# Substitutions in a minibinder modeled against a Ferrimonas protease

The target was an ATP-dependent protease from Ferrimonas, possibly a single domain of it.

Target sequence: MTEYQALPLFPLPSQVFPGGKMSLRIFEPRYLRMVKESYQSGNGFAICMLDERGNTDANSHILPLATRVEVIDFDQLDDGLLGITVVGLERIEVTNIRTEADGLRIGVVTTLPCWPKCQMRHQQQLVAEQLRRVYQDYQELAQLYPEPQFDDASWVAQRWLEIVPLAGSTKQQLWQFDEPTPTLNLIAEMLQKD

Starting binder sequence: MKTIDELFEEMIKDYPEDVKEFIREQYEIAKKKYEEEGLIFALSEEELEDFVEFLVSADEAVKSGDKELAKKLYKEFFESF

Predicted starting complex, target first:
């Protein structure tokens, strides 16, 4: 089912995928407006991936596959300024990007099906085991997920996409598939090369 | 006709000097971020007023040293009608 609406856009070098959580630093007036309006409306906003080859004036630096998120918590960061925690809700496609007077970008969104919950296969278990080890080494990341889903291939793949040093365009290509196997195969290859 | 900088200074003129110093610092950081992206730092009076109100709350949050109070102040800012 495809829904059609406009959302404010937050283009970032870091990414969150459906079911993922991240903390964001909010200090620019345009993003304060975004958070206020998104929180009050309940519609959320989109976290978008960057294309480093793109032009900010033409909005070509913003890649089309994105995550609709909602604010789930507010916090004070180490420097005392505003932090928010968001959770990824939906995979979306963004088109028709415009920049409003205060610099906030708005795009037309189409909701896409999320990757389905599916069992980790035996040959994929290394990928899940290594993600578990990453979370053991980085407690701040682990505490976002009190019930991590290491047996769900889609969950594992998307958590890996949040941390791997792949170009945004590569993540776009992987995320265009309707299931996690191509992503898991790439992650497995990367882990064997370390 | 007042510039955005003149309107900003007028909005904050009656705050204590330490509060104004914090607010000015954050205002300049925000302007620099817009300039780095090639954007004009253009806010309506209402948007600027909201930004100043946020910065006052942030100053209180920083000075309190109390993370639960800071969280409450930020939540109240975003929930205001």
């Amino acid at each position: 089912m495809t829904e059609y609406q406009a959302l404010p856009l937050f283009p970032l070098p870091s990414q969150v995928f459906p079911g993922g959580k991240m903390s964001l630093r909010i200090f620019e007036p345009r993003y304060l407006r975004m958070v206020k309006e998104s929180y009050q409306s309940g519609n959320g906003f989109a976290i978008c991936m960057l294309d480093e080859r793109g032009n900010t004036d033409a909005n070509s630096h913003i890649l089309p596959l994105a995550t609709r998120v909602e604010v789930i918590d507010f916090d004070q960061l180490d420097d005392g300024l505003l932090g928010i925690t968001v959770v990824g809700l939906e995979r979306i496609e963004v088109t028709n990007i415009r920049t409003e007077a205060d610099g906030l970008r708005i795009g037309v969104v189409t909701t896409l099906p999320c990757w389905p919950k599916c069992q980790m296969r035996h040959q994929q278990q290394l990928v899940a085991e290594q993600l578990r080890r990453v979370y053991q080494d980085y407690q701040e990341l682990a505490q976002l997920y009190p019930e991590p889903q290491f047996d769900d291939a889609s969950w594992v793949a998307q958590r890996w996409l949040e941390i791997v040093p792949l170009a945004g365009s590569t993540k776009q290509q992987l995320w265009q598939f309707d299931e996690p196997t191509p992503t898991l195969n790439l992650i497995a290859e990367m882990l064997q090369k370390d | 006709m007042k510039t955005i900088d003149e309107l900003f200074e007028e909005m904050i003129k009656d705050y204590p000097e330490d509060v104004k110093e914090f607010i000015r610092e954050q205002y300049e950081i925000a302007k620099k971020k817009y300039e780095e992206e090639g954007l004009i730092f253009a806010l309506s009076e209402e948007e600027l007023e909201d930004f100043v109100e946020f910065l006052v709350s942030a100053d209180e949050a920083v000075k309190s040293g109390d993370k639960e109070l800071a969280k409450k102040l930020y939540k109240e800012f975003f929930e205001s009608f």

All structures were computed, and every binding outcome is a prediction from a modeled interface, not a measurement.

## The central hydrophobic contacts

Design 1 introduced F22Y/F51Y/F78L. Binder Phe22 (helix 2) had grazed target Leu81, Phe51 (helix 3) lay on target Pro29 and Leu32, and Phe78 (helix 4) lay on target Leu32, Val35, Lys36, Phe74 and Leu82. The combination appeared beneficial to predicted binding and became the running best. Tyr22 hydrogen-bonded to the backbone of target Asp79, Tyr51 kept its predecessor's packing, and Leu78 traded target Leu32 and Leu82 for Tyr39. The added hydrogen bond or the repacking may have helped, but no substitution was isolated.

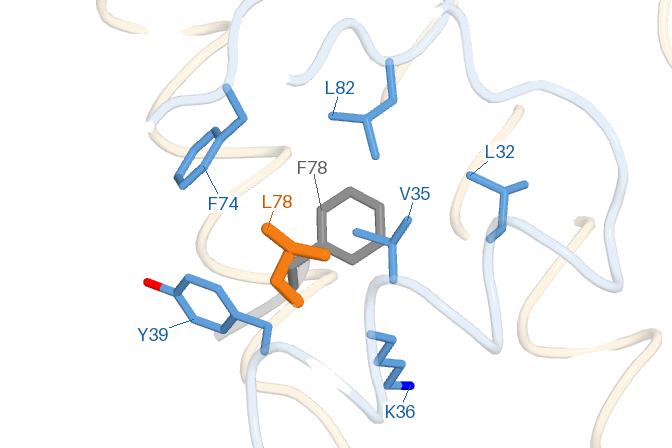
F78L beside target Val35, Lys36, Tyr39 and Phe74, with the old side chain gray, the new one orange and target residues blue. Only one of the repeated predictions is pictured each time, with dashes for its possible hydrogen bonds; the text follows the consensus of the predictions, so the two can differ.

Design 2 made A42D/F54Y/Y74L. In the binder, loop residue Ala42 had skimmed target Ala101 and Asp102, Phe54 (helix 3) contacted target Leu32, Leu81 and Leu82, and Tyr74 (helix 4) covered target Phe74, Asp75, Gln76 and Leu82. Predicted binding came out about equal to the running best, which was retained. Asp42 stayed peripheral, Tyr54 added hydrogen bonds to the target backbone at Ile26 and Leu82, and Leu74 lost one to target Gly80. Hydrophobic packing survived, which probably explained the tolerance.

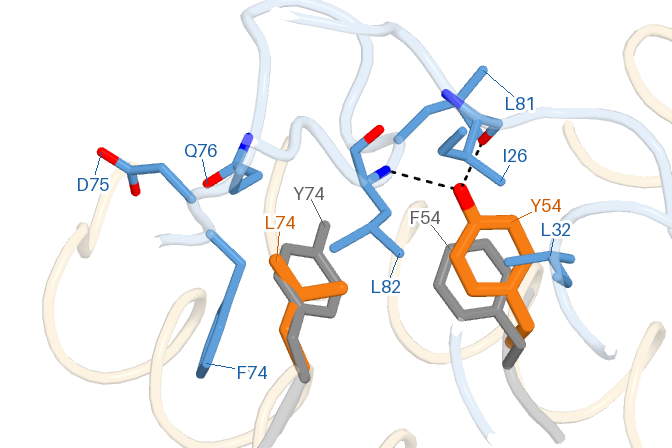
Y74L and F54Y near target Ile26, Leu32, Phe74, Gln76 and Leu82.

Design 3 made Q26E/D50E/A58M. Binder Gln26 (helix 2) had touched target Leu81, while on helix 3 Asp50 formed a salt bridge with target Lys36 and Ala58 sat against target Gly80. Relative to the running best, the set made the predicted interaction much weaker and was dropped. Glu50 kept the salt bridge, Glu26 moved to target Phe27, and Met58 reached target Phe27 and Leu82. Binder Tyr22 lost its hydrogen bond. Methionine may have been too long for its site, although the other substitutions could have contributed.

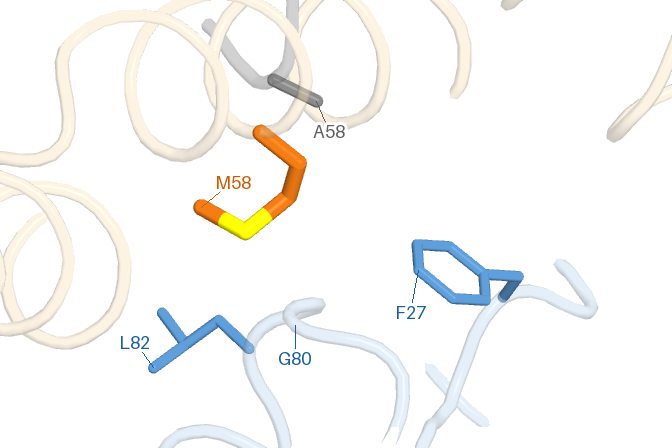
A58M with target Phe27, Gly80 and Leu82.

## Helices 2 and 3 against the target's loops

Design 4 made Y34M/A58T/F77Q. Binder Tyr34 (helix 2) had packed on target Glu28, Pro29, Arg30 and Asp102, hydrogen-bonding to the backbone of the last two. Ala58 adjoined target Gly80, and Phe77 (helix 4) touched target Leu32 and Lys36. The trio appeared highly detrimental to predicted binding and was discarded. Met34, lacking a hydroxyl, touched target Arg30 and Gly103 without those hydrogen bonds, while Thr58 and Gln77 made only marginal contact. Any of these losses could have mattered.

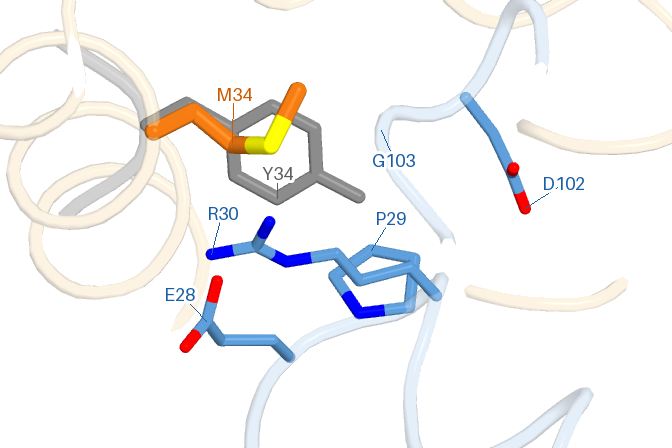
Y34M among target Glu28, Pro29, Arg30, Asp102 and Gly103.

Design 5 made A58L alone, enlarging the binder methyl group that faced target Gly80. With A58L, predicted binding came out far weaker than for the running best, which stood. Leu58 touched target Gln76, Gly80 and Leu81, but binder Tyr22 lost its hydrogen bond and Phe54 left target Leu81. Together with the methionine and threonine variants, this suggested that a larger side chain here hindered close approach to the target loop.

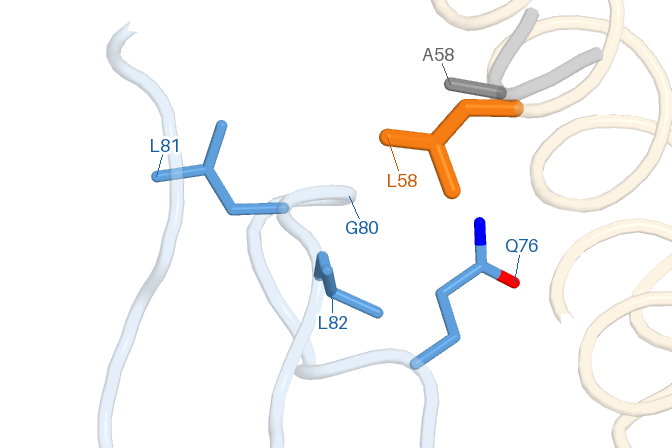
A58L against target Gln76, Gly80, Leu81 and Leu82.

Design 6 made Y34W/K71F/F81E. Binder Tyr34 had bridged the target backbone at Arg30 and Asp102, Lys71 (helix 4) paired with target Asp73, and the terminal Phe81 brushed target Lys36. These substitutions made the modeled interaction much weaker than that of the running best and were not kept. Trp34 touched only target Asp102, Phe71 exchanged the salt bridge for packing on target Phe74, and Glu81 remained marginal. As with methionine, losing tyrosine's hydrogen bonds was a plausible but unisolated cause.

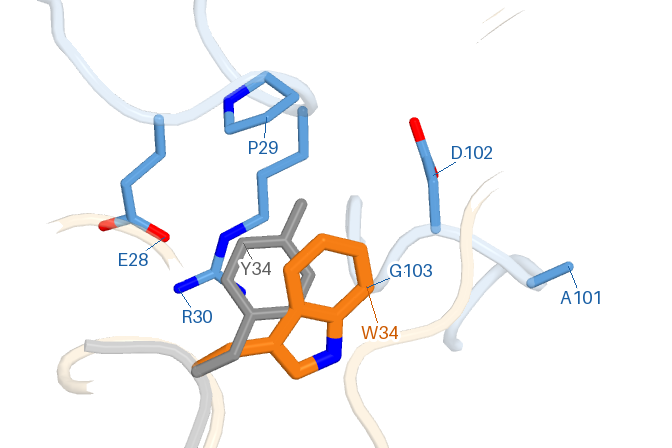
Y34W near target Pro29, Arg30 and Asp102.

Design 7 made E37M/F54L/K75Y. Binder Glu37 (helix 2) had formed salt bridges with target Arg30 and Arg105, Phe54 lay on target Leu32, Leu81 and Leu82, and Lys75 (helix 4) rested on target Phe74. The set appeared severely detrimental to predicted binding and was dropped. No reliable pose emerged, so new contacts could not be assigned. Removing the charge facing the arginines, or shrinking the central aromatic residue, may have been responsible.

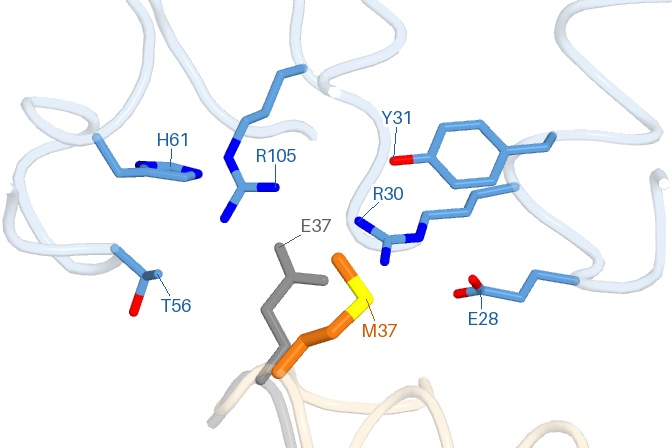
E37M, overlaid on the earlier design's pose, near target Glu28, Arg30 and Arg105.

## The rim of the interface

Design 8 made A61G on binder helix 3, where the backbone of Ala61 had hydrogen-bonded to target Gln76. With A61G, predicted binding came out stronger, and this design became the running best. Gly61 itself made little contact, but the backbone of binder Ala58 now bonded to target Gln76, and binder Ala30 packed on target Pro29. Some packing elsewhere was lost. Although glycine usually destabilizes helices, removing the methyl group may have let this one settle better against the target.

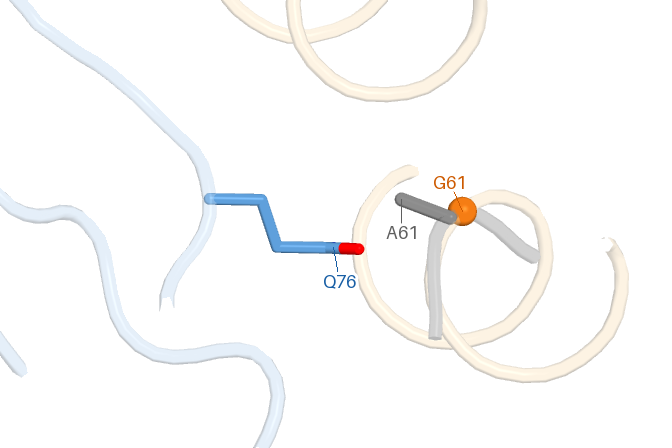
A61G next to target Gln76.

Design 9 made F77Q alone, replacing the binder ring that lay against target Lys36. Relative to the running best, F77Q made the predicted interaction weaker and was not adopted. Gln77 scarcely reached the lysine, and binder Lys71 lost a salt bridge with target Asp75. The polar amide probably covered lysine's aliphatic stem less well than the ring had.

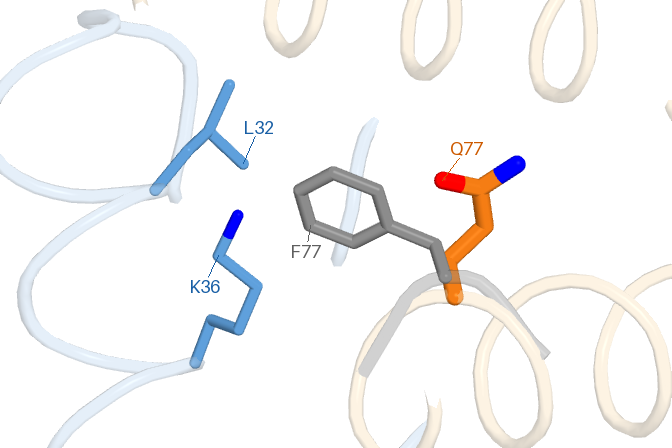
F77Q with target Leu32 and Lys36.

Design 10 made I40F in the binder loop after helix 2, where Ile40 had only grazed target Ala101. I40F appeared inconsequential for predicted binding and was not carried forward. Phe40 packed on target Ala101 and formed a backbone-to-backbone hydrogen bond with it, but binder Tyr34 lost its bond to target Asp102, and packing on target Phe27 and Pro29 thinned. The gains and losses may have cancelled.

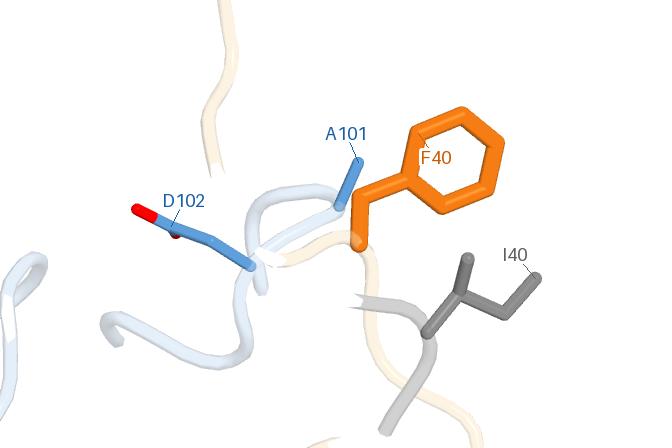
I40F near target Ala101 and Asp102, with the old binder overlaid on the new pose.

Design 11 made Y22F/A58L/K75P. Binder Tyr22 had bonded to the backbone of target Asp79, Ala58 engaged target Gln76 and Gly80, and Lys75 lay on target Phe74. Predicted binding came out far weaker than for the running best, which remained in place. The complex could not be modeled with confidence. Leu58 had already been unfavorable alone, Phe22 lacked the bonding hydroxyl, and proline may have distorted helix 4.

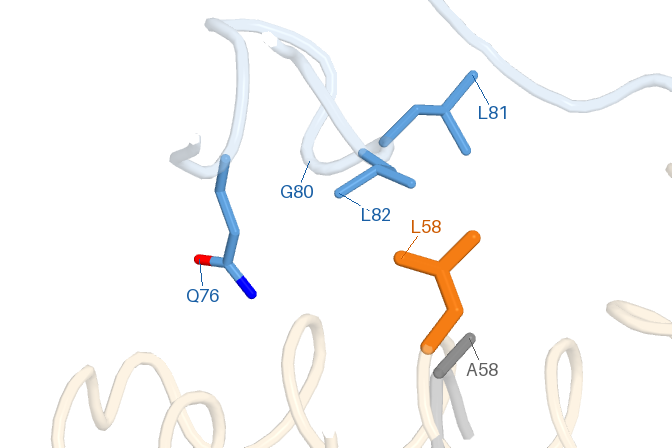
A58L beside target Gln76, Gly80, Leu81 and Leu82.

Design 12 made F81S at the binder's C-terminus, where Phe81 had rested on target Gln40. It made the predicted interaction neither stronger nor weaker, leaving the running best unchanged. Ser81 only brushed target Lys36, and the other contacts held, suggesting that the terminal ring contributed little.

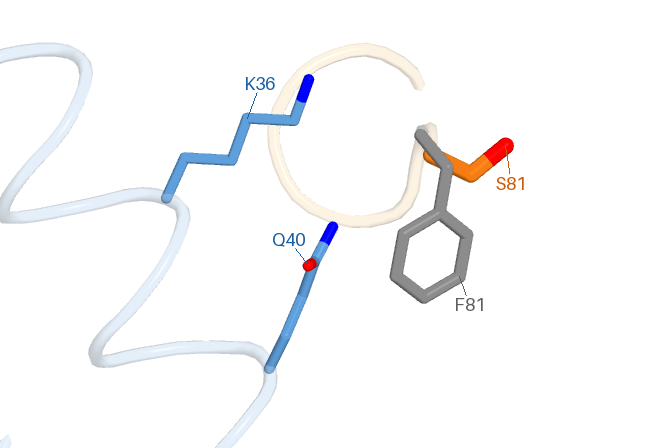
F81S near target Lys36 and Gln40.

## Helix 4 and the adjoining face of helix 3

Design 13 made Y74L alone. Binder Tyr74 had packed on target Phe74, Asp75, Gln76 and Leu82, with hydrogen bonds to target Gln76 and the Gly80 backbone. The substitution appeared inconsequential for predicted binding and was not retained. Leu74 kept the packing without the hydrogen bonds, while binder Gln26 and Phe54 gained contact with target Leu81. Nonpolar coverage seemed sufficient here.

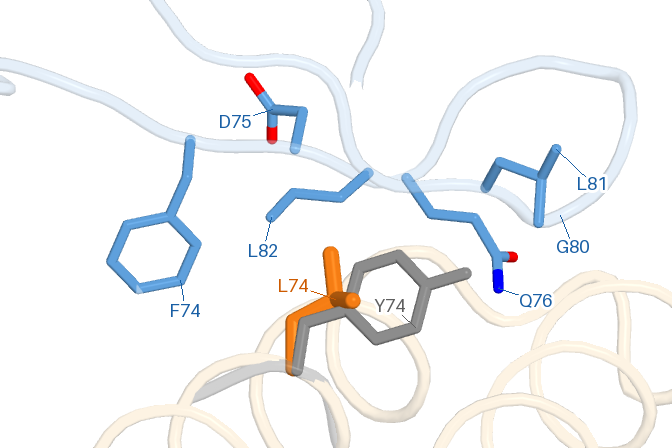
Y74L against target Phe74, Asp75, Gln76 and Leu82.

Design 14 made Y74F, removing only the hydroxyl from the same binder residue, which had bonded to target Gln76 and Gly80. Predicted binding came out about equal to the running best, so tyrosine stayed. The new ring preserved the packing and also reached target Leu81, again suggesting that the hydrogen bonds were dispensable.

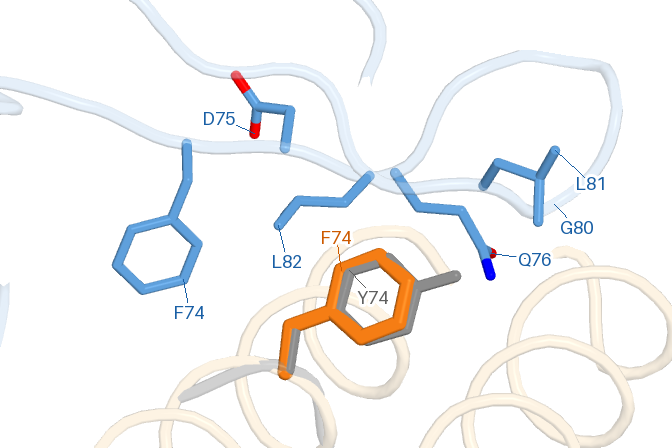
Y74F against target Phe74, Gln76, Gly80, Leu81 and Leu82.

Design 15 made L78A. Binder Leu78 had nestled among target Val35, Lys36, Tyr39 and Phe74, with its backbone bonded to target Gln40. Relative to the running best, L78A made the predicted interaction much weaker and was discarded. Ala78 retained only target Tyr39 and Phe74. A methyl group was probably too small for a hydrophobic site that had accommodated both leucine and phenylalanine.

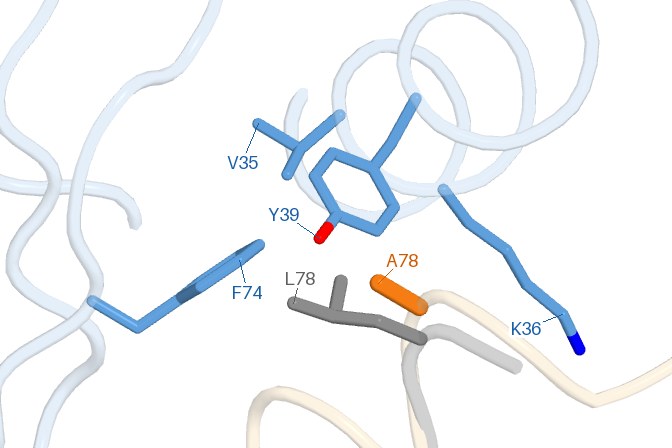
L78A among target Val35, Lys36, Tyr39 and Phe74.

Design 16 made D50G/F54K/K75F. Binder Asp50 had paired with target Lys36, Phe54 covered target Leu32 and Leu82, and Lys75 touched target Phe74. The combination appeared highly detrimental to predicted binding and was dropped. No dependable binding arrangement was obtained. Placing a charge against the leucines and removing the salt bridge were plausible causes, but their effects could not be separated.

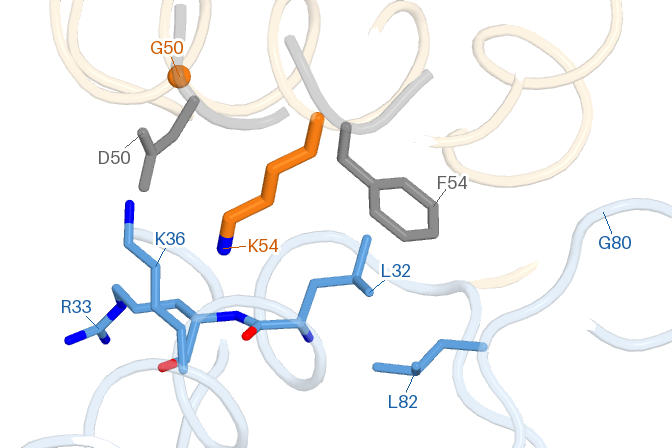
F54K and D50G, overlaid on the earlier design's pose, near target Leu32, Lys36 and Leu82.

Design 17 made Y51H/A58L/F77Y. Binder Tyr51 had lain on target Pro29 and Leu32, Ala58 engaged target Gln76 and Gly80, and Phe77 contacted target Lys36. Predicted binding came out far weaker than for the running best, which was kept. His51 lost target Leu32, Leu58 shifted to target Leu81 and Leu82, and Tyr77 stayed on target Lys36. Binder Tyr22 and Tyr34 lost their bonds to target Asp79 and Arg30, respectively. Leu58 could have accounted for the decline, leaving the other substitutions' effects uncertain.

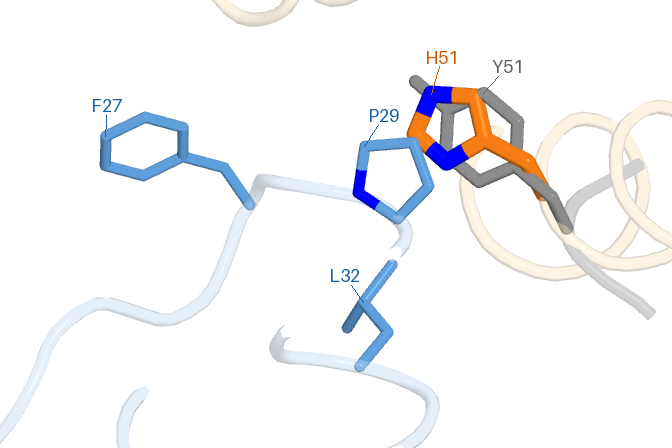
Y51H near target Phe27, Pro29 and Leu32.

## What the target favored

The overall best was design 8, carrying F22Y/F51Y/A61G/F78L. Its interface was modeled with confidence, and its predicted binding was far stronger than that of the starting design.

Final binder sequence: MKTIDELFEEMIKDYPEDVKEYIREQYEIAKKKYEEEGLIFALSEEELEDYVEFLVSADEGVKSGDKELAKKLYKEFLESF

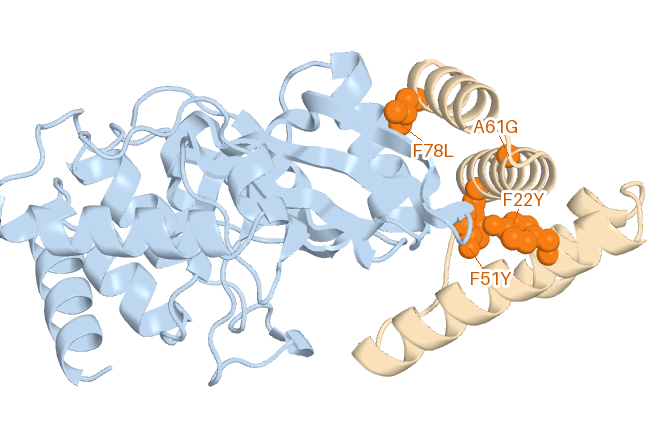
The final complex, with the target pale blue, the binder pale orange and side chains that differ from the start as orange spheres.

The predictions favored hydrophobic coverage of target Pro29, Leu32, Val35, Phe74 and Leu82. On the binder, this meant aromatic residues at 51 and 54, leucine rather than alanine at 78, and tyrosine, phenylalanine or leucine at 74. Phenylalanine at 77, against target Lys36, was preferred to glutamine. Near target Gln76 and Gly80, small residues fared best: alanine at 58 and glycine at 61.

The best model also included backbone-directed hydrogen bonds from binder Tyr22 and Tyr34. Binder Glu37, Glu47 and Asp50 paired with target Arg30, Arg33 and Lys36, and binder Lys71 with target Asp73 and Asp75. None of these polar residues was changed alone, so their individual importance remained uncertain. Binder positions 40, 42 and 81 tolerated some change without predicted gain.

The predictions argued most clearly against enlarging binder position 58 or truncating 78. More tentatively, they disfavored replacing Tyr34, removing salt bridges, placing a charge at 54 or putting proline in helix 4.